Q: The target is the bacterial pilus assembly protein TadE: MNGLVAVAFLGFLGRLHAAGVQVANTSQSAARAASLTASSSDALVAARDAVESSTLMPRCSGTPVTEMDWQPSSTGSWQGGSVTVTVRCTVDNQSLSGVWTPGSRTISASDTQPIDRYKR

The starting antibody Fv, with VH and VL each numbered sequentially, is: VH: EVQLVQSGAEVKKPGDSLKISCKGSGYEFILSSIGWVRQKPGKGLEWMGIILPHDSVTRYSPSSLGQVSISVDKSISTAYLQWSSLKASDTAMYYCARGRVPLNPNLPFSPYKYWGQGTLVTVSS VL: QSVLTQPPSVSAAPGQKVTISCSGSNSNIGGNWVSWYQQLPETAPKLLIYEDNKRASGIPDRFSGSKSGTSATLGITGLQTGDEADYYCGTSDDSLNTNVFGTGTKVTVL

Backbone model:
Amino acid sequence: MNGLVAVAFLGFLGRLHAAGVQVANTSQSAARAASLTASSSDALVAARDAVESSTLMPRCSGTPVTEMDWQPSSTGSWQGGSVTVTVRCTVDNQSLSGVWTPGSRTISASDTQPIDRYKR
Amino acid sequence: EVQLVQSGAEVKKPGDSLKISCKGSGYEFILSSIGWVRQKPGKGLEWMGIILPHDSVTRYSPSSLGQVSISVDKSISTAYLQWSSLKASDTAMYYCARGRVPLNPNLPFSPYKYWGQGTLVTVSS
Amino acid sequence: QSVLTQPPSVSAAPGQKVTISCSGSNSNIGGNWVSWYQQLPETAPKLLIYEDNKRASGIPDRFSGSKSGTSATLGITGLQTGDEADYYCGTSDDSLNTNVFGTGTKVTVL
Repeated sequence: MNGLVAVAFLGFLGRLHAAGVQVANTSQSAARAASLTASSSDALVAARDAVESSTLMPRCSGTPVTEMDWQPSSTGSWQGGSVTVTVRCTVDNQSLSGVWTPGSRTISASDTQPIDRYKR
Repeated sequence: EVQLVQSGAEVKKPGDSLKISCKGSGYEFILSSIGWVRQKPGKGLEWMGIILPHDSVTRYSPSSLGQVSISVDKSISTAYLQWSSLKASDTAMYYCARGRVPLNPNLPFSPYKYWGQGTLVTVSS
Repeated sequence: QSVLTQPPSVSAAPGQKVTISCSGSNSNIGGNWVSWYQQLPETAPKLLIYEDNKRASGIPDRFSGSKSGTSATLGITGLQTGDEADYYCGTSDDSLNTNVFGTGTKVTVL
């Protein structure tokens, strides 16, 4: 009995960890994609594309909440600033445990990437 | 420095039209959301709606839908709140606030770090 | 009437701790991040706490936020006279498809 409970609990922890990695990777990929663009409008498109193509989309019980924020450079320009993408995903406990389990949990991460000030 | 500067106080009569403004500076205007929040005399904060400047998508609270119009002019980094016919119950302080830009079609509540100074609208007969 | 309920007022002496509750439901606090705002008299609101428990930049650590189930709490320690203000929680409500603020709490320093 204790061995079976321990294995089931490890399975839950493993899937929870994997979901956390997926959320973090999504925020990183979107922030990186935005930071590599030449303009703020291109950054929005690049970040949206990165989120929509991510492996996170089927993991979440609904559409993940994703937001982008921009910190300007000292001169107020896009180049030399930084961009932050925050991702929040709600996951059913049943999908983590593999058995009927009530409730859900929210997993979030954010990532900040510098924008190259010399990009043309 | 991020700033939101709103148009000045207004004194109006019921039935008048009105358009108030909120000009943003010190940041990339399309990389934000602009929310409108009203505060009636002696009352708490009430969220009215949001606009995304990059594509002009709006969402309204149930109480604001059909009662006001939110718009933006990207070329001058300005958001607007507009009534076609004011009522006495529209007397309130109106704030604009800057939030994060959502990357998907959901428009979740965004924390508002930057606020305008407020525009007092008084509607009396 | 707001779906987020706060006590109308709380008070304490300087140096004391106050807590402000924000009671909601699964469709708002239970599934969405909570923010907290301070509104000093005749001024615009100021963000204190976002994402349930993160302090905004420039906010001293005597302000704290927490969430349990469908209730959120703002804590203020080391109460100062400059903390006399109205405090609001805010979040999304998925059922109403809107954003909501709480009813507001006036903090009085005795």

A: Every structure here is modeled, and every verdict on binding is a prediction drawn from that model rather than a measurement.

Q: What does VH L to S at position 103 do?

A: Predicted binding is reduced. This CDR-H3 leucine nestles against target A47, T66, E67, M68 and V85, while its backbone hydrogen-bonds to target R48 and T66. The variant cannot be placed reliably, but a small, polar serine probably leaves that partly hydrophobic site underfilled.

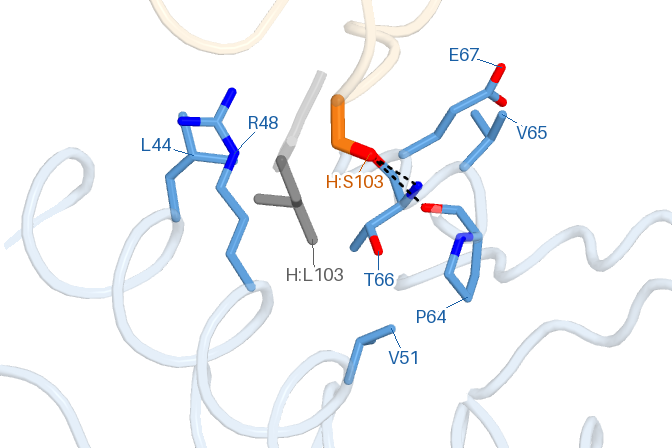
VH L to S at position 103, with the old side chain gray, the new one orange and target residues, including R48, V51 and T66, blue. The close-ups each come from a single predicted structure, whose polar contacts are dashed; the text goes by what most predictions agree on, which may be fewer bonds.

Q: What about VH R to K at position 100 with VH N to L at position 106?

A: The pair ranks worse than the incumbent, the best design so far. In CDR-H3, R100 forms a salt bridge with target E67, while N106 only grazes target T63. Lysine keeps the charge but has less reach, which may matter. The new contacts are uncertain, and neither mutation can be blamed alone.

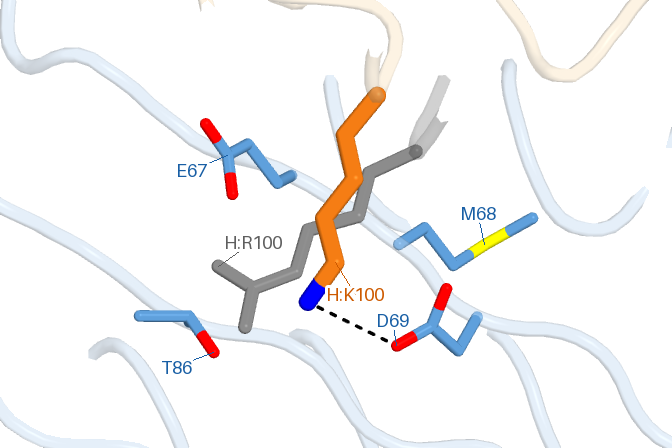
VH R to K at position 100, beside target E67, M68 and D69.

Q: And VH P to D at position 102?

A: It is predicted to weaken binding. This CDR-H3 proline only brushes target R48, T66 and E67, and the variant has no dependable placement, so contacts explain little. Proline may hold the loop in shape, or aspartate may be repelled by target E67.

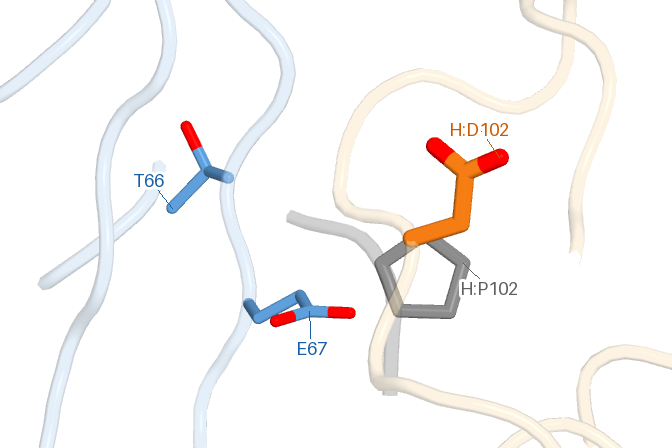
VH P to D at position 102, near target T66 and E67.

Q: How does VH E to G at position 28 fare with VH L to H at position 103?

A: The variant scores below the incumbent. E28, in CDR-H1, hydrogen-bonds to target S40 and rests against target W70. Glycine removes that side chain, while histidine brings a polar ring to the site VH L103 fills. Either could hurt, and the model leaves the new arrangement unresolved.

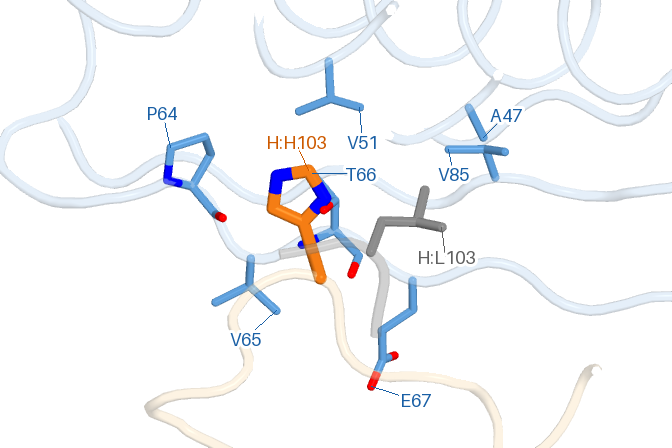
VH L to H at position 103, overlaid on the incumbent's pose among target A47, V51 and V85.

Q: What comes of VH S to D at position 110 plus VL G to A at position 31?

A: This design is predicted to bind more weakly. Beforehand, S110 in CDR-H3 just reaches target E67, and G31 in CDR-L1 just reaches target R88. No trustworthy pose emerges afterward. Aspartate might repel target E67, or alanine might restrict the VL loop.

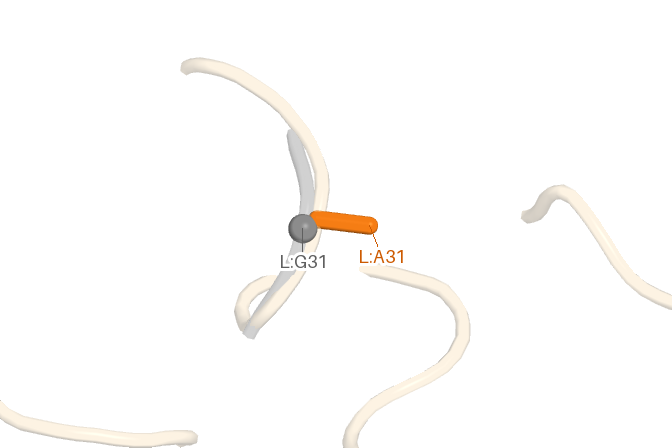
VL G to A at position 31, overlaid on the incumbent's pose, with no target residue near enough to draw.

Q: Suppose the round pairs VH E to T at position 28 with VH P to Q at position 102?

A: It ranks worse, so the starting design remains the incumbent. Threonine may fall short of target S40 and W70, which VH E28 contacts, and replacing the lightly contacting proline may loosen CDR-H3. Both are inferences, since the variant's binding mode is unclear.

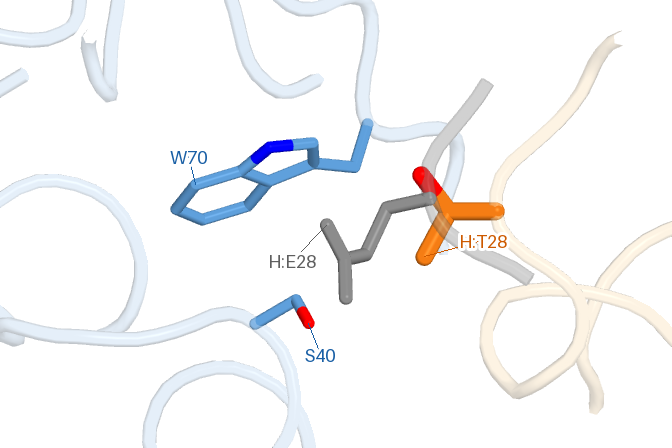
VH E to T at position 28, next to target S40 and W70.

Q: What about VH L to T at position 103 with VH N to S at position 104?

A: Predicted binding is improved, and both mutations carry forward. VH T103 keeps the backbone hydrogen bond to target T66 but leans on target L44 and R48, giving up leucine's packing. VH N104 lies against target T63 and bonds to the backbone of target P64; serine instead touches target T66 and bonds to its backbone.

Elsewhere, VH P105 gains contact with target T63 and VH S110 a hydrogen bond to target E67, while VH E28 loses its bond to target S40. This round alone cannot apportion the credit.

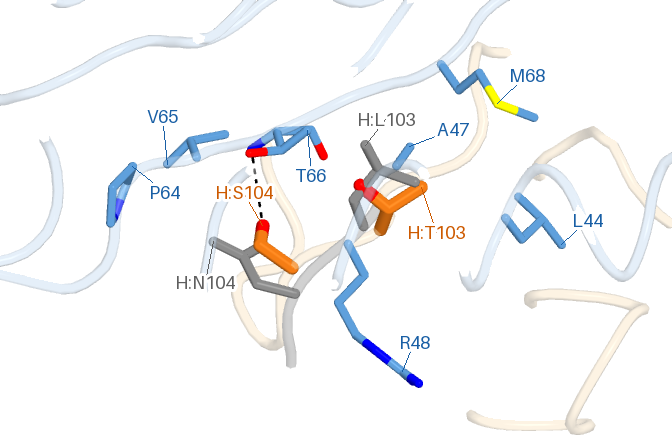
VH L to T at position 103 and N to S at position 104, with target L44, R48, P64 and T66.

Q: And VH T to L at position 103?

A: That scores above the incumbent and replaces it. Leucine regains target A47, T66, E67, M68 and V85 and also contacts R48 and V51, suggesting that its longer hydrophobic side chain better fills the space between helix and strands. VH S104 trades its packing against target T66 for added hydrogen bonds to target P64 and T66. The VH P102 backbone bonds to target R48, though VH L31 loses touch with target L44.

Only VH S104 now differs from the start, so that serine is a predicted gain in its own right.

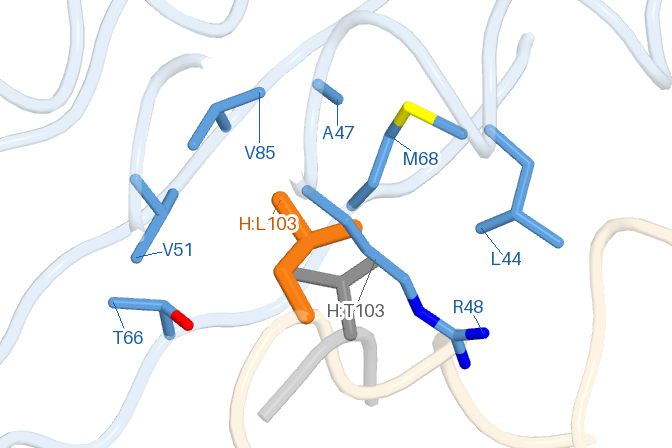
VH T to L at position 103, among target A47, R48, V51, M68 and V85.

Q: What happens with VH P to W at position 108?

A: It ranks far worse. This CDR-H3 proline sits against target V65 and E67, whereas tryptophan finds no lasting contact. VH N106 also loses its hold on target T63, and VH S110 its hydrogen bond to target E67. Swapping a compact, rigid residue for a bulky one probably disturbs this whole stretch of loop.

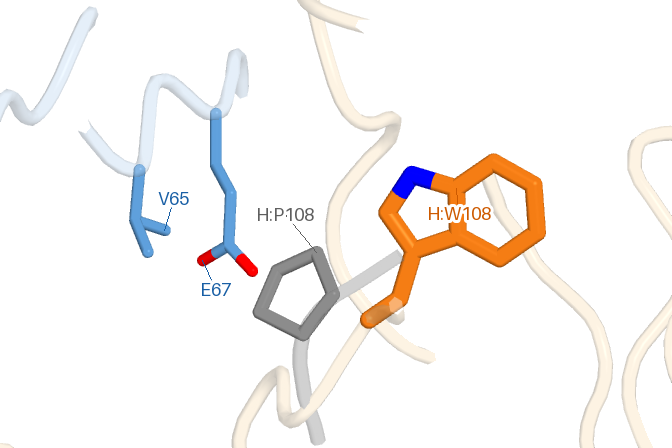
VH P to W at position 108, beside target V65 and E67.

Q: How about VH H to Q at position 54?

A: Predicted binding is essentially unchanged, and the incumbent stays. Both side chains meet target L44 from CDR-H2, and VH L31 regains contact with that same residue. The histidine ring appears dispensable for this packing.

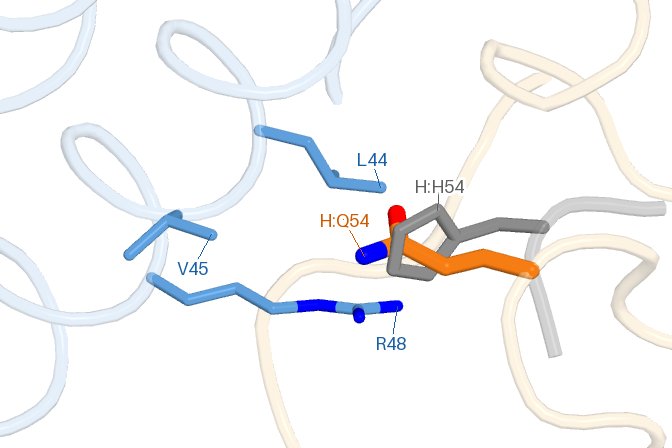
VH H to Q at position 54, near target L44, V45 and R48.

Q: What of VH L to E at position 31 together with VH L to F at position 103?

A: Predicted binding is sharply reduced. L31, in CDR-H1, lies against target S40, M68, W70 and W78, a largely nonpolar patch where a charge is probably costly. Phenylalanine may be too broad for the space by target A47, V51 and V85. Without a credible pose or separate variants, either could be responsible.

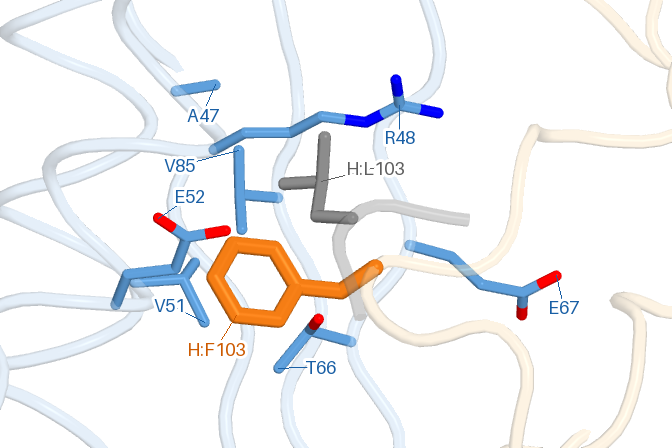
VH L to F at position 103, overlaid on the incumbent's pose near target A47, V51 and V85.

Q: And VH Y to F at position 27 with VH R to K at position 100?

A: Together they are predicted to weaken binding. Either ring at CDR-H1 position 27 only skims target W70. VH K100 still lies along target E67 and D69 but lacks arginine's salt bridge, and the hydrogen bonds from VH S104 to target T66 and VH S110 to target E67 disappear. That makes lysine the likelier cause, though it is never tested alone.

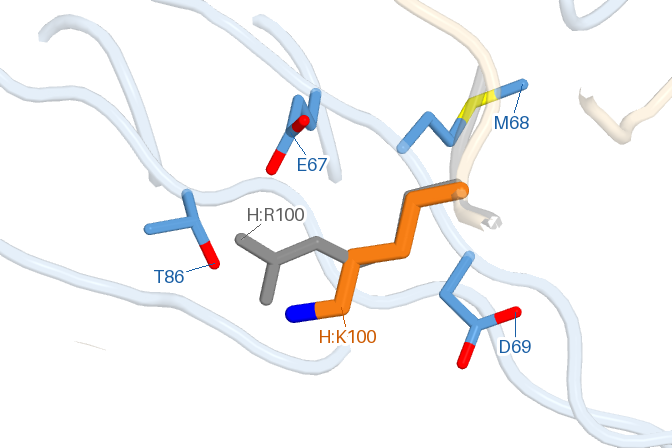
VH R to K at position 100, with target E67, D69 and T86.

Q: Where does VH L to R at position 103 land?

A: It scores far below the incumbent. Its contacts cannot be assigned with confidence, but a long, charged side chain seems ill suited to leucine's place among target A47, V51, M68 and V85, especially with the positive target R48 nearby.

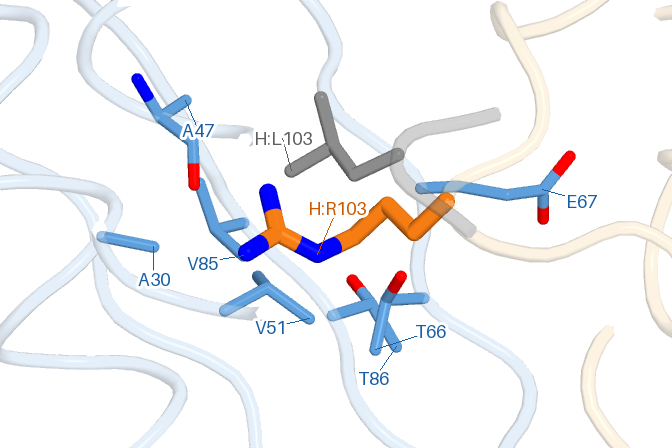
VH L to R at position 103, overlaid on the incumbent's pose among target A47, V51, T66 and V85.

Q: What does VL G to Y at position 31 do?

A: It ranks about level and is not kept. The glycine backbone hydrogen-bonds to target R88, whereas tyrosine rests against the target's S104. One contact may simply offset the other.

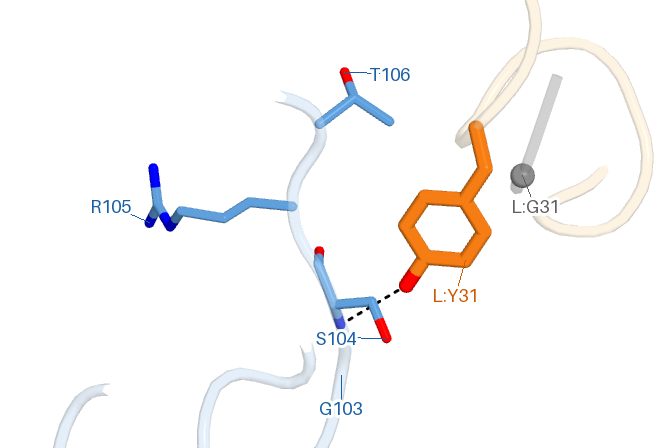
VL G to Y at position 31, beside target G103, S104 and R105.

Q: How about VH L to I at position 31 with VH P to D at position 105?

A: This design is predicted to bind more tightly and becomes the incumbent. VH I31 keeps leucine's contacts with target S40, M68 and W70 but drops W78. In CDR-H3, P105 scarcely meets target T63, and aspartate has no stable partner. Backbone hydrogen bonds from VH S104 to target T66 and VL G31 to target R88 are lost. The contacts do not explain the gain, and neither mutation is isolated.

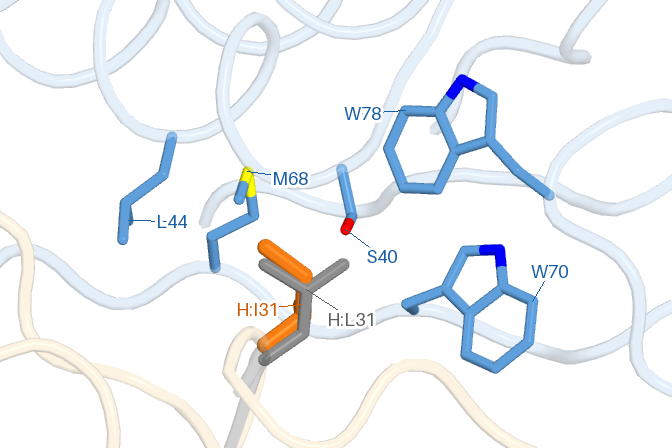
VH L to I at position 31, with target S40, M68, W70 and W78.

Q: Which design is best overall?

A: That incumbent, which ranks far better than the start, with moderate confidence in its modeled interface. Its mutations are all in VH: L to I at position 31, N to S at position 104 and P to D at position 105.

Its sequence is: VH: EVQLVQSGAEVKKPGDSLKISCKGSGYEFIISSIGWVRQKPGKGLEWMGIILPHDSVTRYSPSSLGQVSISVDKSISTAYLQWSSLKASDTAMYYCARGRVPLSDNLPFSPYKYWGQGTLVTVSS VL: QSVLTQPPSVSAAPGQKVTISCSGSNSNIGGNWVSWYQQLPETAPKLLIYEDNKRASGIPDRFSGSKSGTSATLGITGLQTGDEADYYCGTSDDSLNTNVFGTGTKVTVL

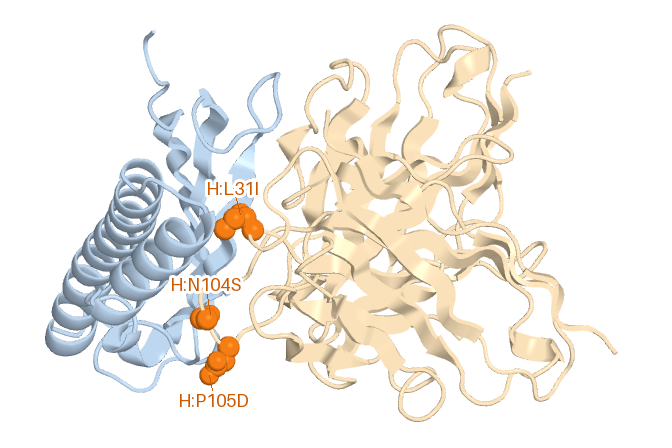
The whole final complex, with the target pale blue, the binder pale orange and side chains that differ from the start as orange spheres.

Q: What does this target want from a binder?

A: The predictions favor a CDR-H3 running along the target's strand, with VH V101 and L103 pairing backbone to backbone with target M68 and T66. Of the residues tried at VH 103, the medium-sized, aliphatic leucine does best. Around it, they favor a small hydrogen-bonding serine at VH 104, prolines at VH 102 and 108, and arginines at VH 98 and 100 to meet target D69 and E67.

On the flanks, VH Y27, E28, I30 and a nonpolar residue at 31 cover the patch around target S40 and W70, with VH I31 and D105 favored as a pair. VL N32 hydrogen-bonds to target R88, and VL W33 lies against target T86 and R88. There is room for glutamine at VH 54 or tyrosine at VL 31, without predicted gain.

The predictions argue against serine or arginine at VH 103, aspartate at VH 102 and tryptophan at VH 108. Paired mutations also cast doubt on rings at VH 103, glutamate at VH 31, lysine at VH 100 and shorter residues at VH 28.